# Minibinder mutations at a strand and loop site on dTDP-4-dehydrorhamnose 3,5-epimerase

This site on dTDP-4-dehydrorhamnose 3,5-epimerase posed a mixed chemical problem. Its strands presented backbone hydrogen-bonding groups among nonpolar and charged side chains, while a neighboring loop interspersed aspartates with prolines and aromatic rings. A binder had to cover nonpolar surface without leaving buried polar groups unpaired.

Target sequence: MIFTELSVAGAFLIDLDPHADERGLFARAFCAREFAEHGLKDTFVQANFSHNIHRGTLRGLHYQRAPHAEVKLVRCARGALFDVVVDLRPDSPSYGRWAGAELSADNHCALYVPEGCAHGFETLVDDTDAFYLVSAFYASGAEAGMRWDDPQIAIDWPIYPPVLISPKDAAASLFKEYAP

Starting 72-residue minibinder: NIIEELIEELEEILEEIEASDDDDDSDYGGKYKDKNGKKYFSSDSRGSPKYIQRFYLRRLIYELKQLRDALQ

Predicted starting complex, target first:
Amino acid sequence: MIFTELSVAGAFLIDLDPHADERGLFARAFCAREFAEHGLKDTFVQANFSHNIHRGTLRGLHYQRAPHAEVKLVRCARGALFDVVVDLRPDSPSYGRWAGAELSADNHCALYVPEGCAHGFETLVDDTDAFYLVSAFYASGAEAGMRWDDPQIAIDWPIYPPVLISPKDAAASLFKEYAP
Amino acid sequence: NIIEELIEELEEILEEIEASDDDDDSDYGGKYKDKNGKKYFSSDSRGSPKYIQRFYLRRLIYELKQLRDALQ
Repeated sequence: MIFTELSVAGAFLIDLDPHADERGLFARAFCAREFAEHGLKDTFVQANFSHNIHRGTLRGLHYQRAPHAEVKLVRCARGALFDVVVDLRPDSPSYGRWAGAELSADNHCALYVPEGCAHGFETLVDDTDAFYLVSAFYASGAEAGMRWDDPQIAIDWPIYPPVLISPKDAAASLFKEYAP
Repeated sequence: NIIEELIEELEEILEEIEASDDDDDSDYGGKYKDKNGKKYFSSDSRGSPKYIQRFYLRRLIYELKQLRDALQ
């Protein structure tokens, strides 16, 4: 796998390193040793799948609070989506910054989302499937969100406004410079 | 009504900003490529006047549309 660190510290875009022949390609999509060599979380406990019917479906931004913080390893299994990470770690050199990439069934890319970062995506075509691993179990009391259209973070979403967003995600809290 | 006319005027301005070919050489606000030609985007492009104009104009139009719908 090929690891490219993004401008959000500890976030990575991960490319396949395929072996191709007349049948197609074979590539390692996860390797605990390669992840550990890059200082990345190498243990994941749940996998999640979402099917998104409509282009312009926005989900996010989501994270879990400590002690239930999670890493996410996100891929697009069908279609295409714009995947986003926002740094909410106050001690990070990239605090309050975002990074994003197109993930698709065609590019096979993954986004590694560090603990303490918010994650979301917007679908670029109809019938888009997101598939992602998480390093911590779901904890309903630890769920948190950040507003998709926060004017300070200023995420450059490809479709604005989203065609579809849940009421919960649309009402998420704004990012603040000051936390009481 | 006045809100609808303002929305239309702002949408025309947004179209002019987005139609600027050589000022917008990114699909999603940045033009980063890795060694394999992959692109990722980031808040590092927020310093661009065009990026800032696009973001806040899109947001303003959206808020005005919500206000229009709430008043109907």

All structures were predicted, and each effect came from comparing computed interfaces, with nothing measured. Each candidate was made from the current lead, initially the starting design, and compared with it. Residues named below with numbers from 27 to 63 belong to the binder, and all others to the target.

1. The first candidate was Asp34Asn + Lys38Arg + Ile52Ala + Phe55Asn. Of the original residues, only the helical Phe55 steadily touched the target, at Pro151 and Ala154. The ranking was essentially unchanged, and the starting design stayed. On the binder's strands, Asn34 hydrogen-bonded to target Thr4 and Asp15, and Arg38 formed a salt bridge with Asp15, but Asn55 only grazed the target. Gains and losses may have cancelled.

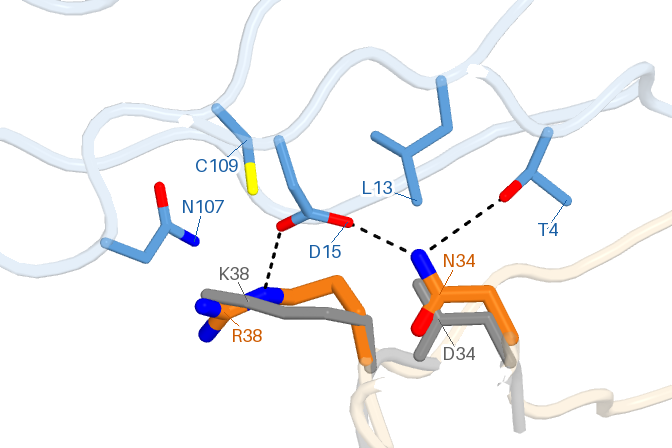
Lys38Arg and Asp34Asn near target Thr4, Leu13 and Asp15, with old side chains gray, new ones orange and target residues blue. Here and below, any dashes link polar atoms that lie close in one sampled model; the discussion ignores those that don't recur across predictions.

2. Ser42Trp + Tyr51Val replaced a strand serine that contacted target Ser7 and Ala99 and a helical tyrosine that contacted Ala154 and Asp156. Computed binding held about level, and neither mutation was kept. The binder shifted, placing Trp42 against Ala101 and Val51 against Asp156. New backbone hydrogen bonds to Gly100 and Glu102 perhaps offset lost packing on Leu6 and Trp98.

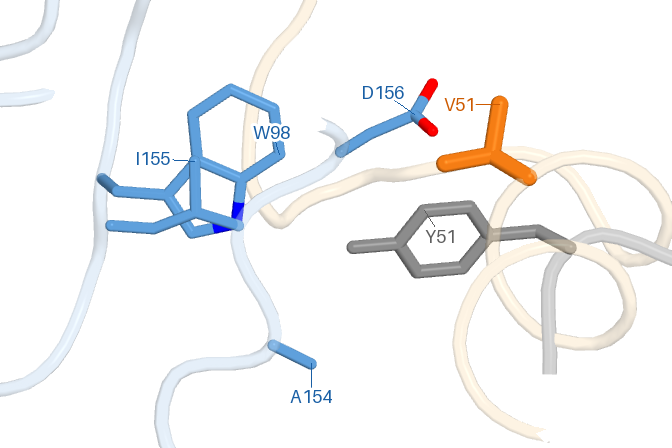
Tyr51Val with target Trp98, Ala154, Ile155 and Asp156.

3. Asn36Lys altered a loop residue with no stable target contact. The calculation showed no real preference, and the current lead stood. Lysine found no partner either, which probably explained the indifference.

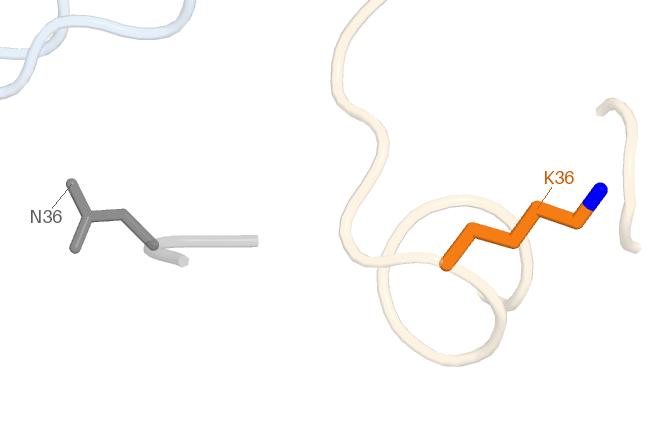
Asn36Lys, with the old binder overlaid on the new pose and no target residue near enough to draw.

4. Lys38Arg alone changed a residue on the binder's second strand that had no lasting hold on the target. This candidate ranked about the same and was set aside. Arg38 paired with target Asp15 and lay against Cys109, but an exposed salt bridge may barely repay the cost of displacing water.

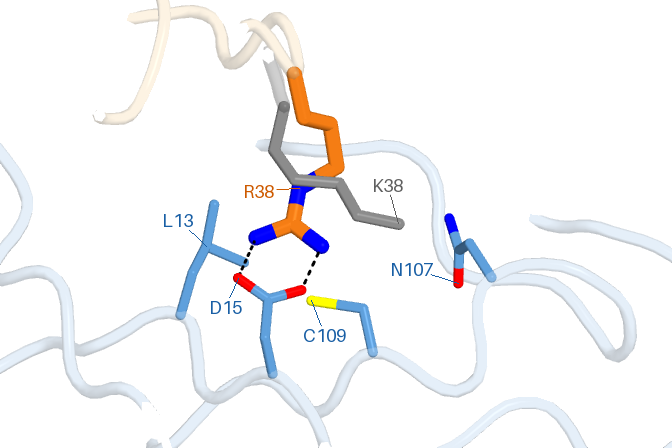
Lys38Arg with target Leu13, Asp15, Asn107 and Cys109.

5. Asp34Asn alone neutralized a first-strand residue that lacked a steady partner. It ranked better and became the current lead. Asn34 and Tyr40 settled against target Thr4, Asn36 hydrogen-bonded to Asp15, and Lys38 reached Asn107, although some packing elsewhere was lost. Removing a negative charge near Asp15 plausibly let these strands approach more closely.

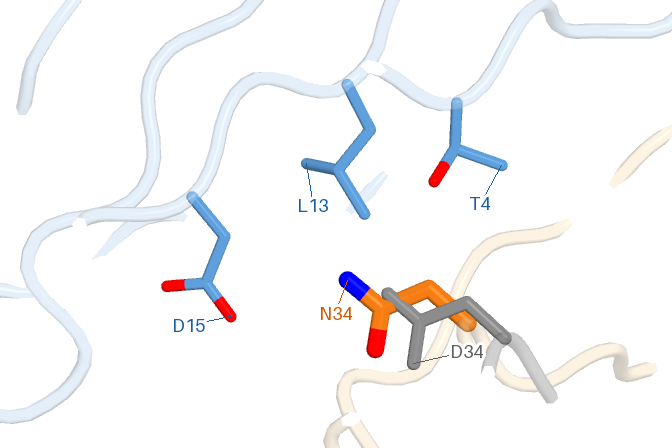
Asp34Asn with target Thr4, Leu13 and Asp15.

6. Ser43Asp replaced a loop serine that lay against target Trp98 and hydrogen-bonded to its backbone. Computed binding hardly moved, so serine stayed. Asp43 preserved the packing and main-chain pairing with Trp98 and added a backbone hydrogen bond to Ser7, apparently an even trade.

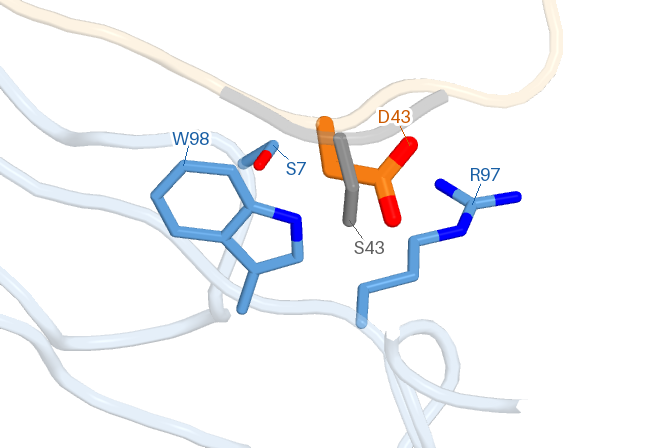
Ser43Asp with target Ser7, Arg97 and Trp98.

7. Phe55Lys exchanged the ring resting on target Asp149, Pro151 and Ala154 for a flexible cation. The calculation strongly disfavored it, and it was dropped. No reliable binding arrangement emerged. Because asparagine had been tolerated here in candidate 1, the likelier problem was a charge on a nonpolar patch, beyond the loss of the ring.

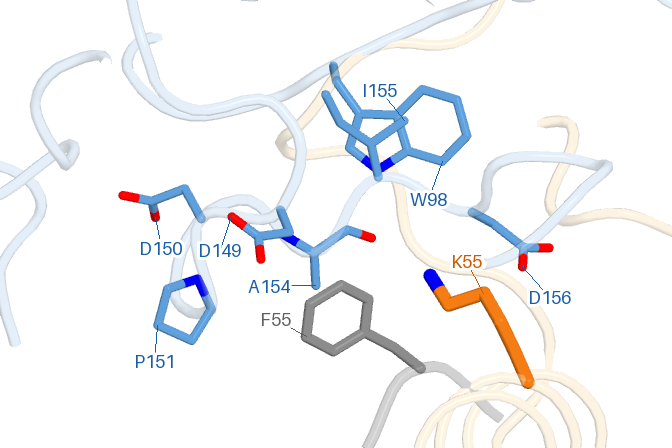
Phe55Lys overlaid on the earlier pose, with target Asp149, Pro151 and Ala154.

8. Phe41Tyr + Ser45Asn + Phe55Gln + Arg59Pro spanned strand, loop and helix. Phe41 had touched target Phe82 and Trp98 and paired with the Gly100 backbone, while Ser45 brushed Arg97. Phe55 had covered the Pro151 patch, and Arg59 had hydrogen-bonded to the Asp149 backbone. The candidate roughly tied with the current lead and was not adopted. Tyr41 preserved the strand contacts, Gln55 hydrogen-bonded to Asp156, and Pro59 met Tyr160, so new contacts may have compensated for the old.

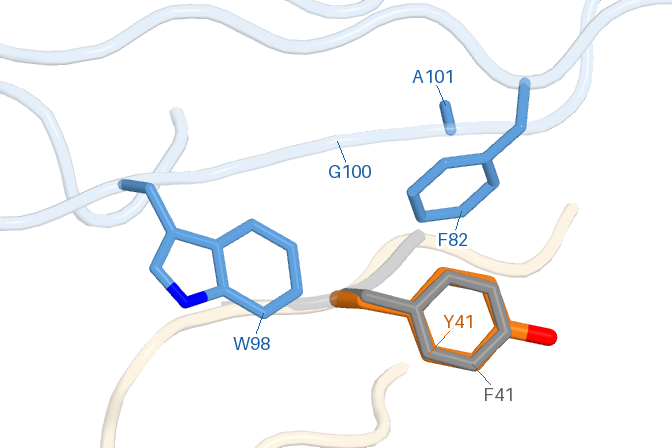
Phe41Tyr with target Phe82, Trp98, Gly100 and Ala101.

9. Arg54Asp reversed the charge of a helical residue salt-bridged to target Asp156. Computed binding went down sharply, and arginine was retained. The binder could not be placed with confidence, probably because attraction to Asp156 had become repulsion.

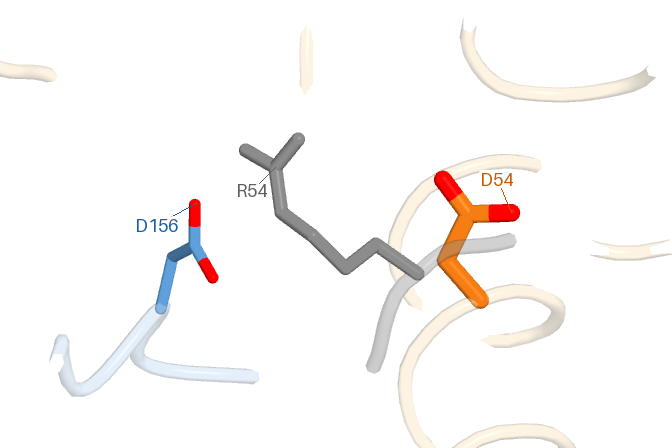
Arg54Asp with target Asp156.

10. In Tyr40Arg + Ser43Gly + Tyr56Lys + Tyr62Glu, the strand residue Tyr40 had covered target Thr4, Leu6 and Leu13, and Ser43 had engaged Trp98. On the helix, Tyr56 had contacted Pro151, and Tyr62 had rested on Tyr160 and Pro161. The candidate ranked far worse and was discarded, with no dependable complex predicted. Replacing packed rings with charges was a likely cause, though no single mutation could be blamed.

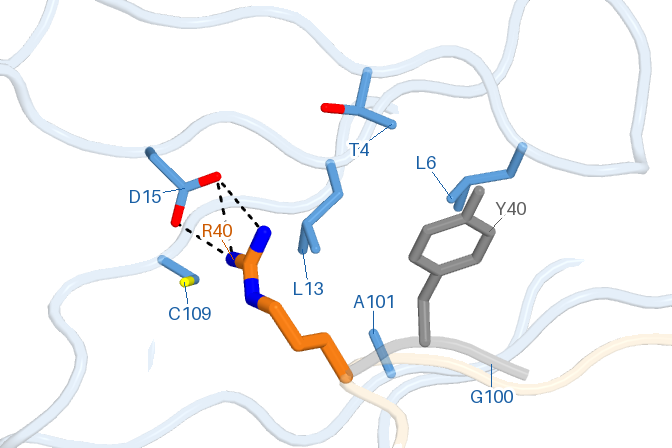
Tyr40Arg with target Thr4, Leu6, Leu13 and Asp15.

11. Arg59Lys changed the helical arginine that hydrogen-bonded to the backbone of target Asp149. Computed binding went up, making this the current lead. Lys59 formed a salt bridge with the Asp149 side chain, suggesting that the shorter cation was better placed to meet the carboxylate.

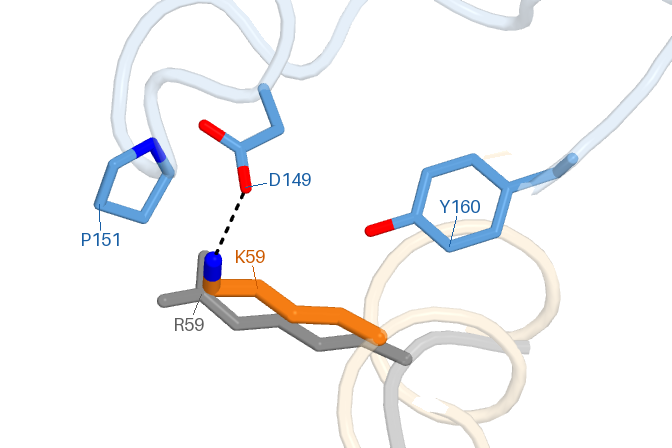
Arg59Lys with target Asp149, Pro151 and Tyr160.

12. Next came Asn34Phe + Lys39Ala + Ser42Met + Arg54Gly. Asn34 had touched target Thr4, Lys39 had skimmed Ala101 and Glu102, Ser42 had hydrogen-bonded to Ser7, and Arg54 had paired with Asp156. The set was heavily disfavored and was not kept. Its placement was uncertain. Loss of the Asp156 salt bridge would fit candidate 9, but the other mutations could also have contributed.

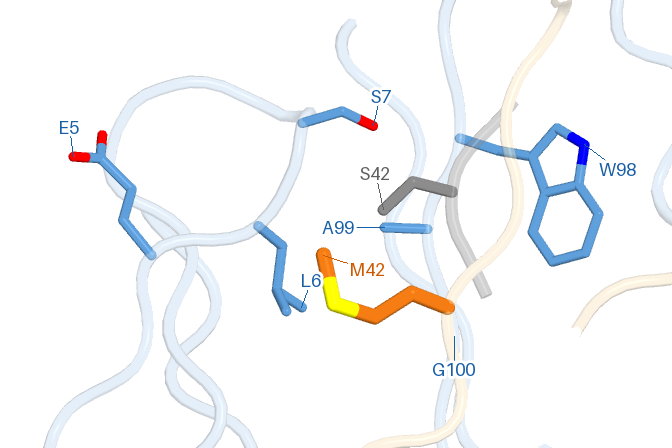
Ser42Met overlaid on the earlier pose, with target Leu6, Ser7 and Ala99.

13. Tyr40Gln removed the ring lying across target Thr4, Leu6 and Leu13. It ranked far below the current lead, which stood. Gln40 reached only Leu6, while Asn34 lost Thr4 and Lys38 lost a salt bridge with Asp15. The ring probably both covered the leucines and steadied neighboring contacts.

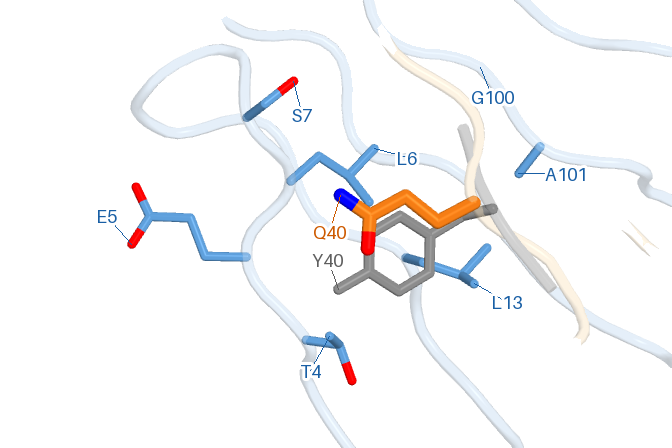
Tyr40Gln with target Thr4, Leu6 and Leu13.

14. Asp27Arg + Gly29Ala + Tyr40His + Phe41Tyr changed two loop residues without stable contacts, the ring over target Thr4, Leu6 and Leu13, and the ring against Phe82 and Trp98. The calculation favored this candidate, and all four mutations were carried forward. Ala29 nestled against Trp98 and Asp156, hydrogen-bonding to the latter through its backbone, while Arg27 remained unengaged. His40 still covered the leucines, and Tyr41 added packing on Gly100. Elsewhere, Arg46 reached Ala154, Tyr62 traded Tyr160 for Trp148, and Glu63 approached the like-charged Asp149. The Ala29 contacts offered a plausible explanation, although that mutation was not tested alone.

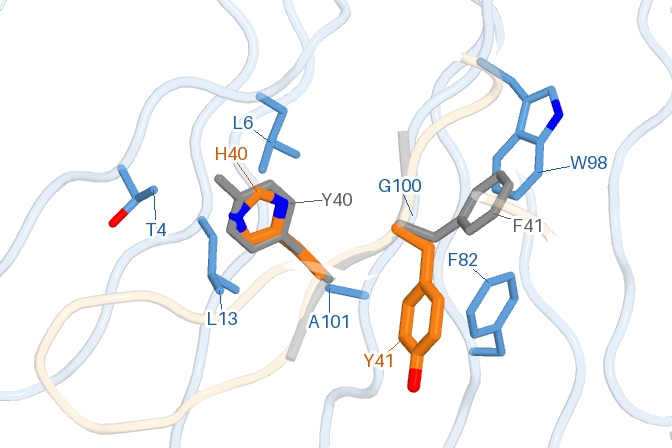
Phe41Tyr and Tyr40His with target Leu6, Leu13, Phe82 and Trp98.

15. Asp44Ile replaced a loop carboxylate salt-bridged to target Arg97. Computed binding went down, so aspartate stayed. Ile44 made no persistent contact, and binder Arg46 lost its hold on Gly96 and Ala154. The charge pair may have helped position the whole loop.

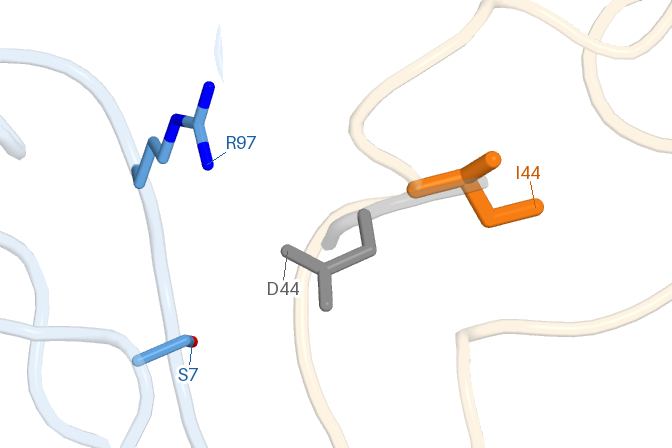
Asp44Ile with target Ser7 and Arg97.

16. Lys39Asn + Tyr56Leu + Arg58Gln + Lys59Phe mainly altered the helix. Lys39 had only brushed the target, whereas Tyr56 had contacted Pro151, Arg58 had engaged Asp156, Trp157 and Tyr160, and Lys59 had paired with Asp149. The ranking fell steeply, and the candidate was rejected. The prediction gave no trustworthy arrangement, possibly because the helix had lost cations facing the acidic loop.

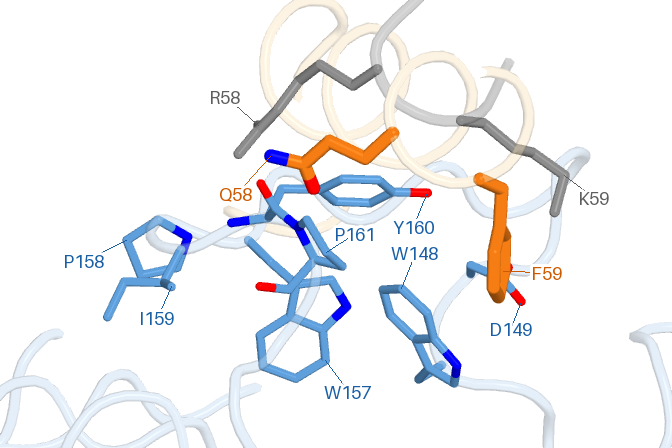
Arg58Gln and Lys59Phe overlaid on the earlier pose, with target Asp149, Trp157 and Tyr160.

17. Lys38Arg + Ser43Asp changed a lysine that by now contacted target Asp15, Asn107 and Cys109, and the serine on Trp98. The pair ranked better and was adopted. Arg38 kept the lysine's partners, Asp43 formed a salt bridge with Arg97, and Arg46 gained a hydrogen bond to the Gln152 backbone. Each mutation alone had made little difference in earlier designs, so the benefit may have depended on their combination or on intervening changes. The Arg97 pairing, absent in candidate 6, was a plausible contributor.

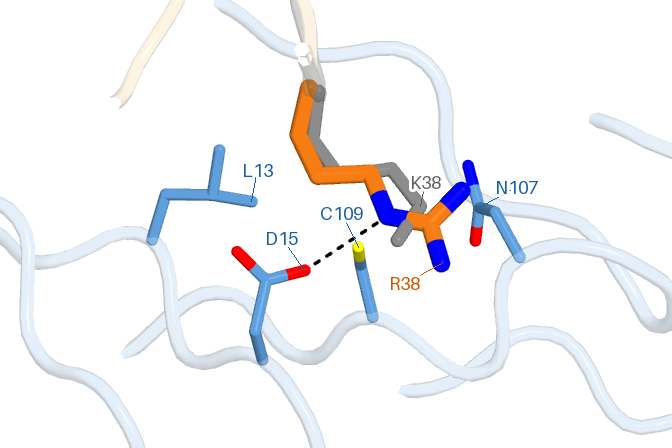
Lys38Arg beside target Leu13, Asp15, Asn107 and Cys109.

Candidate 17 was the best design overall and ranked far better than the start, with a confidently predicted interface. It carried Asp27Arg + Gly29Ala + Asp34Asn + Lys38Arg + Tyr40His + Phe41Tyr + Ser43Asp + Arg59Lys.

Final sequence: NIIEELIEELEEILEEIEASDDDDDSRYAGKYKNKNGRKHYSDDSRGSPKYIQRFYLRKLIYELKQLRDALQ

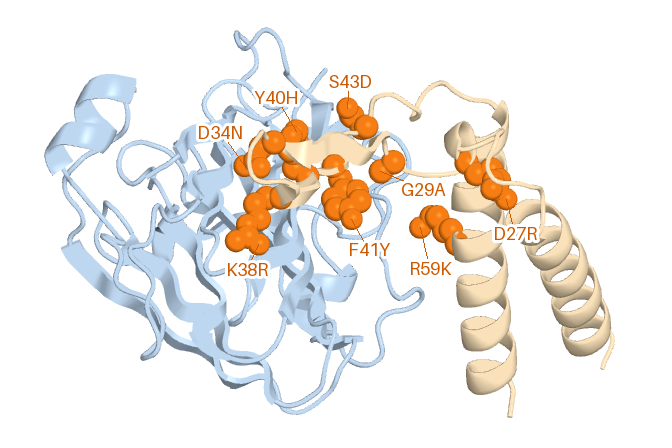
The final complex, with the target pale blue, the binder pale orange and side chains differing from the start as orange spheres.

Along the binder's strands, the predictions favored neutral asparagine over aspartate at 34 near target Thr4 and Asp15, with a cation at 38 facing Asp15. They favored a ring at 40, tyrosine or histidine, over Leu6 and Leu13, and accepted phenylalanine or tyrosine at 41 against Phe82 and Trp98, its backbone paired with Gly100. In the binder's loops, they favored aspartate at 44 beside Arg97 and, within combined changes, aspartate at 43 and alanine at 29.

On the helix, the predictions favored positive charge toward the target's acidic loop: arginine at 54 and probably 58 for Asp156, and lysine at 59 for Asp149. The best-ranked design also kept aromatic residues at 55, 56 and 62 against Pro151 and Pro161. The changes to avoid, by calculation, were an acid at 54, lysine at 55, glutamine at 40 and isoleucine at 44, along with combinations that stripped several interface rings or cations at once.